Scientist: The target is a SOS1/NGEF-like PH domain-containing protein from Rhabditomorpha.

Target sequence: MDSFEVAEGDEPSKERYVFLFKNKLMITDKNDRTTPATYTHCATIRLDKYTVTTHALHEDTIILKPKELGLPQFSLKPKDSGTAEYVRKAWLKDIAEEQEAYGKRAF

Starting nanobody, numbered sequentially along its chain: QVQLQESGGGLVQPGGSLRLSCAASGRISSIDLMSWFRQAPGKEREFVATAAMGSDLTFYADSVQGRFTVSRDNAKNTVYLQMNSLKPEDTAVYYCAIDAQVGDGPVLRYWGQGTQVTVSS

Colleague: Every structure and effect here is computed rather than measured.

Scientist: Do the binder swaps S29L, D32E, D56G and D104S compromise predicted recognition of the target?

Colleague: Yes, severely: the mutant has no reliable modelled pose. Of these binder residues, only Asp32 has substantial contacts, lying against target Lys22 and hydrogen-bonding to its backbone. Glutamate keeps the charge, so the contacts don't explain the loss.

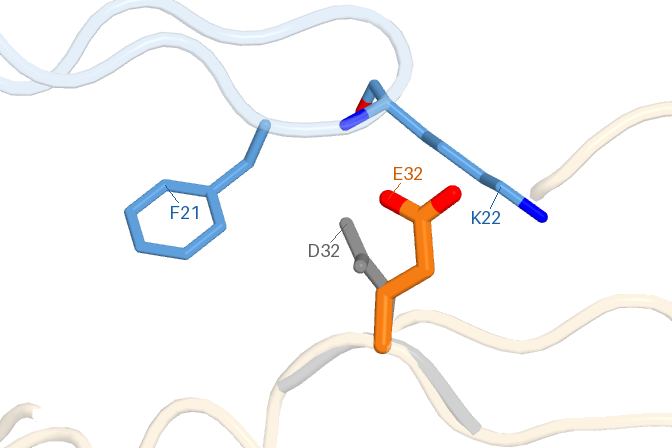
D32E overlaid on the starting pose near target Phe21 and Lys22, with the old side chain gray, the new orange and target residues blue. In every panel, a dashed line is a polar contact in that particular model; the text counts only contacts that most of the models share.

Scientist: Is predicted binding enhanced by S29L, G103D, D104S and L108R?

Colleague: No, it is expected to fall sharply, with no clear placement. Binder Asp104 and Leu108 originally just graze target Arg105 and Tyr102. Losing Gly103 might restrict the binder's CDR3 loop, but the cause is unresolved.

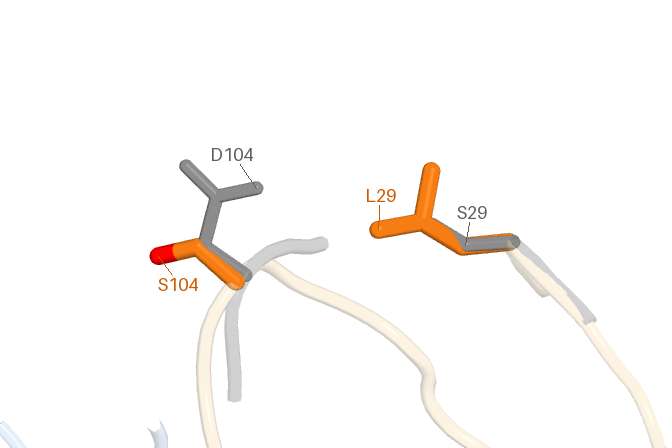
D104S and S29L overlaid on the starting pose.

Scientist: Say we engineer S30W and G105W into the binder. Gain, loss, or no real change?

Colleague: A large predicted loss, with the pose uncertain. Binder Ser30 has no steady partner, and Gly105 only brushes target Arg105. Two bulky rings may be hard to accommodate there.

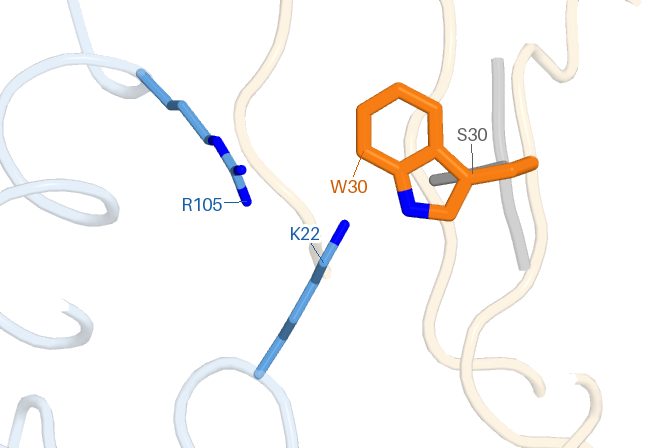
S30W on the starting pose, near target Lys22 and Arg105.

Scientist: Do S30I and Q101E compromise recognition?

Colleague: No, predicted recognition improves, making this mutant the current lead. Binder Gln101 hardly reaches target Arg105, whereas Glu101 forms salt bridges with both Lys22 and Arg105. Binder position 30 has no steady contact before or after, so the added negative charge is the likelier contributor.

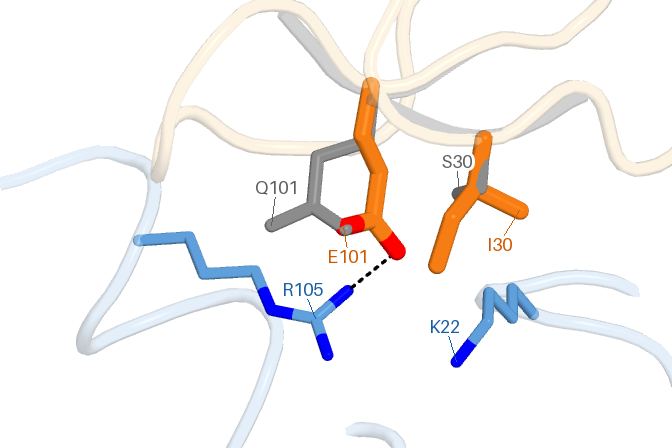
Q101E and S30I with target Lys22 and Arg105.

Scientist: Does adding D99I and E101D to that lead enhance predicted binding?

Colleague: No, modelled binding is greatly diminished, and no dependable pose emerges. Isoleucine cannot replace binder Asp99's salt bridge to target Lys24, and the shorter Asp101 may struggle to reach target Lys22 and Arg105.

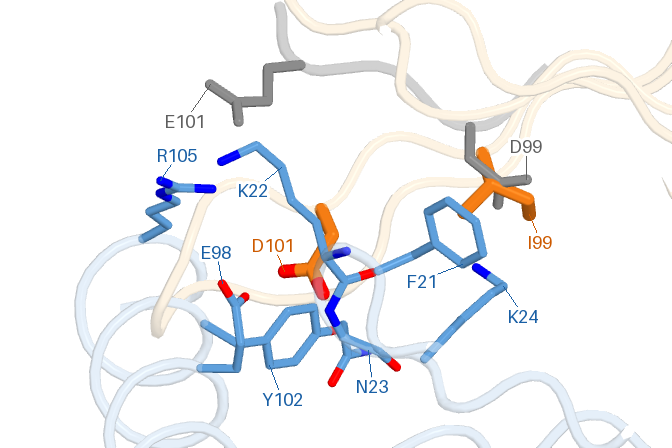
E101D and D99I on the lead's pose, near target Lys22, Lys24 and Arg105.

Scientist: Suppose we introduce T50V, D99L, E101S and V107I. Gain, loss, or little change?

Colleague: A heavy predicted loss, without a settled pose. The binder gives up the acids pairing with target Lys22, Lys24 and Arg105. That plausibly matters more than the modest changes to its Thr50, beside target Met26, and Val107, against target Lys22.

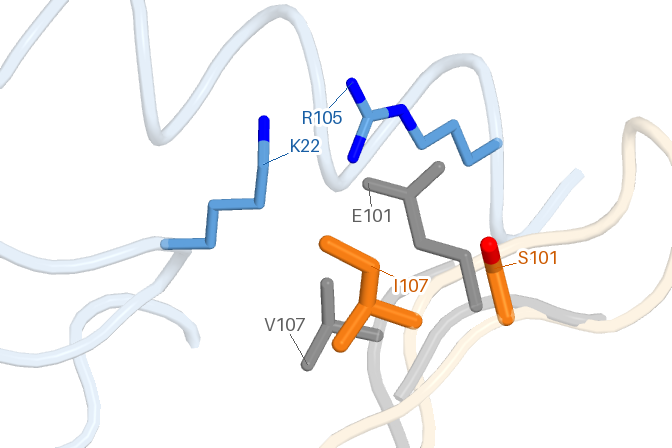
V107I and E101S on the lead's pose, near target Lys22 and Arg105.

Scientist: Is recognition compromised by L57Q, F59I, E101A and P106Y?

Colleague: Yes, predicted recognition suffers badly, and placement is unreliable. In the current lead, Phe59 nestles among target Phe19, Phe21, Met26, Thr28 and Tyr39, while Leu57 covers Phe19 and Tyr39. Removing the ring and adding polarity could spoil this largely hydrophobic fit, though the binder also loses Glu101's charge and Pro106, which rests against target Tyr102, Arg105 and Ala106.

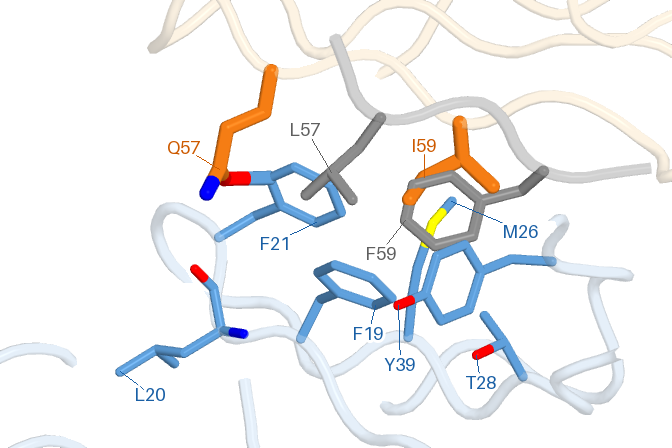
F59I and L57Q with target Phe19, Phe21, Met26, Thr28 and Tyr39.

Scientist: Do L33H, L57M, D99G and D104S enhance modelled binding?

Colleague: No, it is predicted to be far weaker, with no convincing arrangement. Polar histidine replaces binder Leu33 against target Phe21, and glycine removes the acid facing target Lys24. Either could contribute.

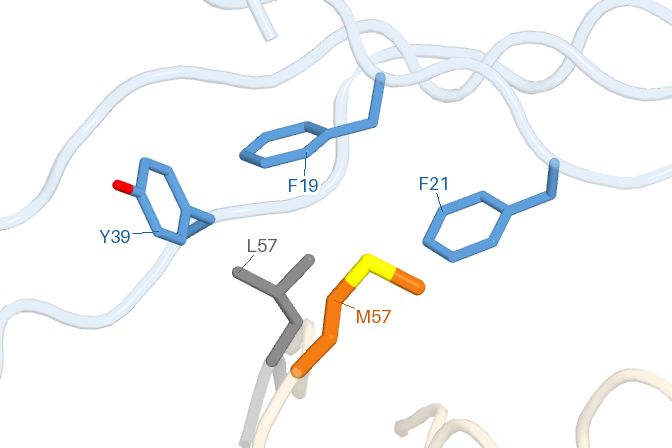
L57M on the lead's pose, near target Phe19, Phe21 and Tyr39.

Scientist: Say we make F59Y, D99F, E101D and V107P. Gain, loss, or neither?

Colleague: A steep predicted loss, leaving the pose in doubt. Tyrosine brings a hydroxyl to binder Phe59's mostly nonpolar surroundings, Asp99's charge disappears again, and proline may distort CDR3 where Val107 meets target Lys22. Their effects can't be separated.

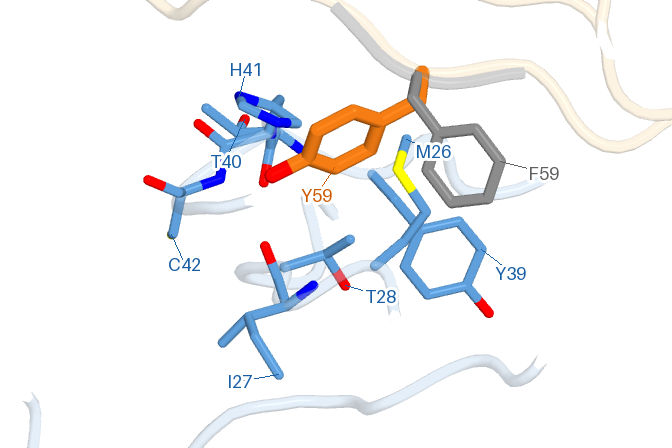
F59Y on the lead's pose, near target Met26, Thr28, Tyr39 and His41.

Scientist: Do E101W and R109W compromise recognition?

Colleague: Yes, drastically in the prediction, which finds no firm pose. Binder Arg109 sits near the similarly positive target Lys24, so replacing it might relieve repulsion. Any relief is apparently outweighed by adding two large rings or losing Glu101's salt bridges.

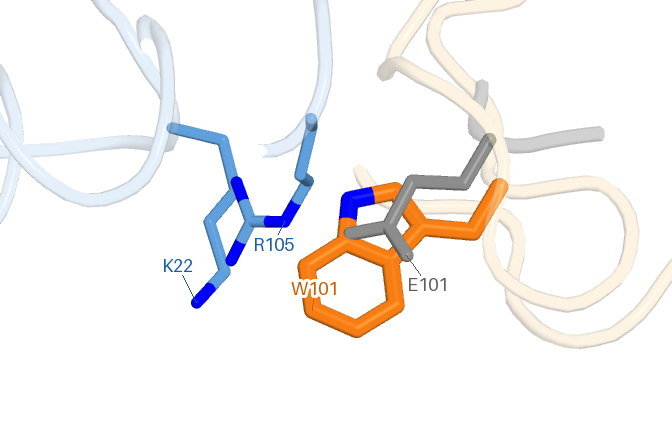
E101W with target Lys22 and Arg105.

Scientist: Is predicted binding enhanced by D32Y, D99P, P106F and V107A?

Colleague: No, computed binding drops steeply, and the mutant can't be placed reliably. Binder Asp32 and Val107 normally touch target Lys22, Asp99 pairs with Lys24, and Pro106 lies against Tyr102 and Arg105. Changing size and charge around all these basic target residues may be too disruptive.

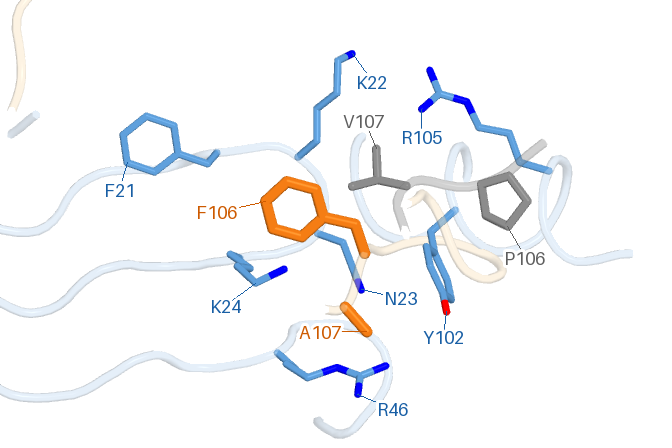
P106F and V107A on the lead's pose, near target Lys22, Tyr102 and Arg105.

Scientist: Say we engineer in I30S, D104S, G105S and R109E. Gain, loss, or no real change?

Colleague: A large predicted gain, and all four swaps enter the current lead. Where binder Arg109 faced a like charge, Glu109 forms salt bridges with target Lys24 and Arg46. Turning repulsion into attraction is the likeliest explanation, though that swap isn't tested alone. Binder Ser104 and Ser105 only skim target Arg105, as their predecessors did, and the restored Ser30 grazes target Lys22. Binder Asp99 settles against Lys24, while Leu57 and Tyr60 lose packing against target Tyr39 and Thr38, respectively.

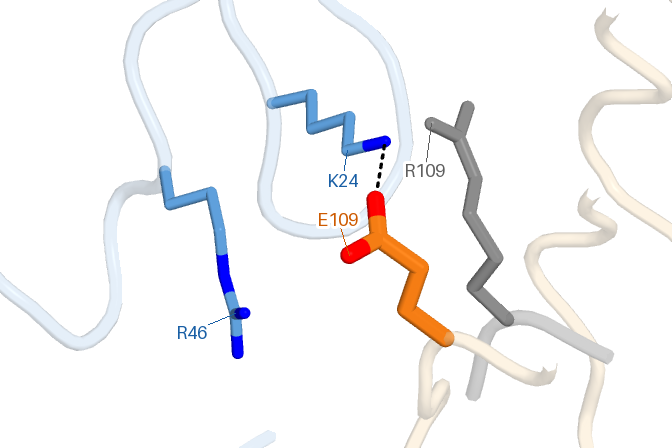
R109E with target Lys24 and Arg46.

Scientist: Do L33I, F59H, E101I and L108F enhance that lead's predicted binding?

Colleague: No, it is expected to weaken greatly, with no trustworthy pose. Histidine keeps a ring at binder position 59, but a smaller, more polar one that may suit the hydrophobic patch poorly. Reshaping binder Leu33 against target Phe21, or removing Glu101's charge, could also matter.

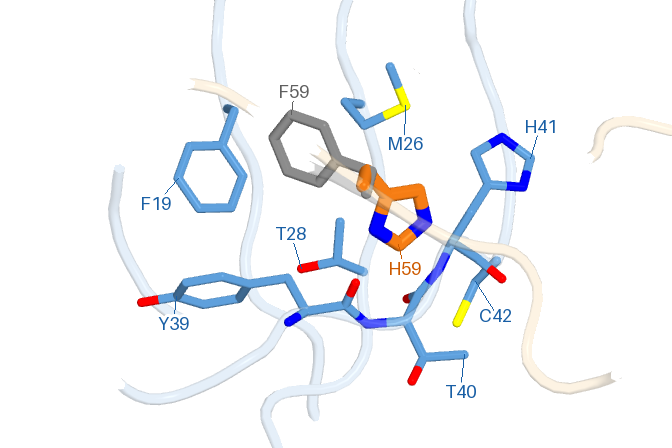
F59H on the lead's pose, near target Phe19, Met26, Thr28 and Tyr39.

Scientist: And is modelled binding enhanced by T50A, S105G, P106G and L108I?

Colleague: Yes, predicted binding improves, and this becomes the current lead. Binder Ala50 and Ile108 lack steady contacts, and Pro106's packing gives way to Gly106's light touches on target Ala101, Lys104 and Arg105. Elsewhere, binder Ser30 hydrogen-bonds to target Lys22, Phe47 meets target Met26, and Leu57 regains target Tyr39. Adjacent glycines may let CDR3 settle differently. Binder Glu101 loses both salt bridges, so they appear dispensable in this arrangement.

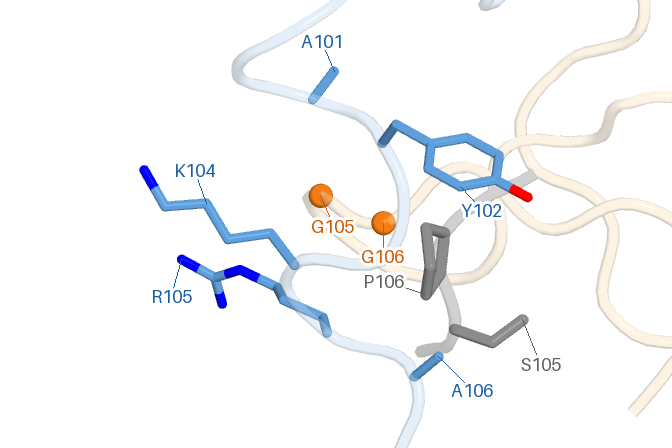
P106G and S105G with target Ala101, Tyr102, Lys104 and Arg105.

Scientist: Suppose we add D32E, L57A, I108R and E109Q. Gain, loss, or little change?

Colleague: A predicted loss. Binder Glu32 and Ala57 keep their predecessors' partners, but neutral Gln109 loses the salt bridge to target Arg46, and Arg108 brings positive charge near target Arg105. Binder Asp99 also parts from Arg46, Ser30 loses its hydrogen bond, and Val107 trades a backbone bond with target Ala101 for one with Arg105. Poorer charge matching is a plausible cause.

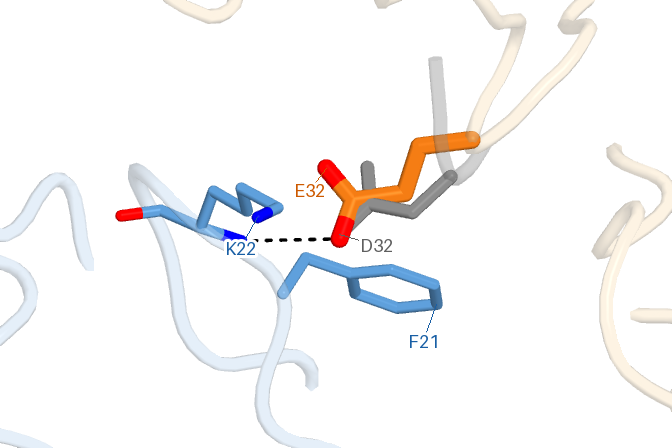
D32E with target Phe21 and Lys22.

Scientist: Do D32I, L57F, F59E and G106V compromise recognition?

Colleague: Yes, predicted recognition is far poorer, with no well-defined pose. Replacing binder Phe59 with glutamate would put a charge in the hydrophobic patch, which is probably costly. Losing Asp32's hydrogen bond to target Lys22 and stiffening CDR3 may add to that.

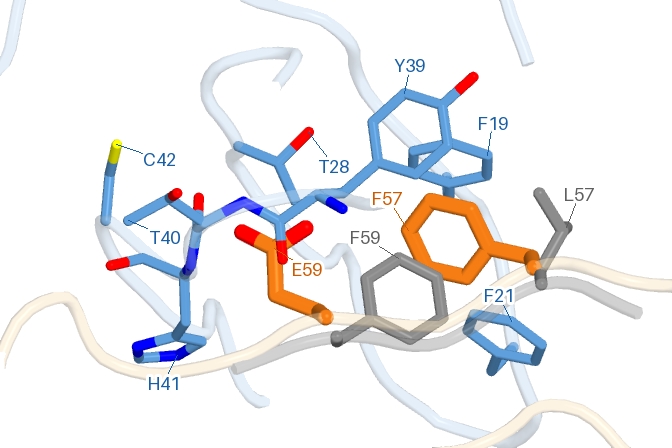
F59E and L57F on the lead's pose, near target Phe19, Phe21, Thr28 and Tyr39.

Scientist: Which design comes out best overall?

Colleague: The current lead, predicted to bind far better than the start. Its net swaps are T50A, Q101E, D104S, P106G, L108I and R109E.

Its sequence: QVQLQESGGGLVQPGGSLRLSCAASGRISSIDLMSWFRQAPGKEREFVAAAAMGSDLTFYADSVQGRFTVSRDNAKNTVYLQMNSLKPEDTAVYYCAIDAEVGSGGVIEYWGQGTQVTVSS

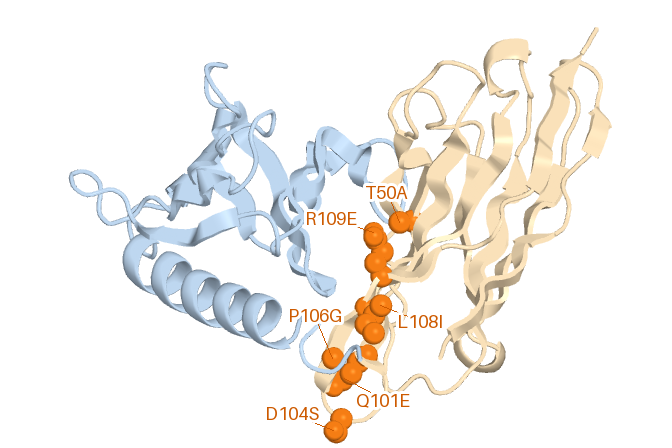
The final complex, with the target pale blue, the binder pale orange and side chains differing from the start as orange spheres.

Scientist: What does this target want from a binder?

Colleague: The predictions favor hydrophobic cover for target Phe19, Phe21, Met26 and Tyr39, centered on binder Phe59 and supported by Leu33, Phe47 and Leu57. Alongside, binder Thr58 and Tyr60 pair backbone to backbone with the target strand carrying Tyr39 and His41.

They also favor acids at binder positions 99 and 109, facing target Lys24 and Arg46, and hydrogen-bonding side chains at 30 and 32 for target Lys22. Small residues at binder positions 104 to 106 accompany a fit in which Val107's backbone bonds to target Ala101 and Gly103.

They argue against replacing binder Phe59 or Asp99, putting positive charge near the target's basic residues, and crowding CDR3 with large rings, although each warning rests on mutants carrying several swaps.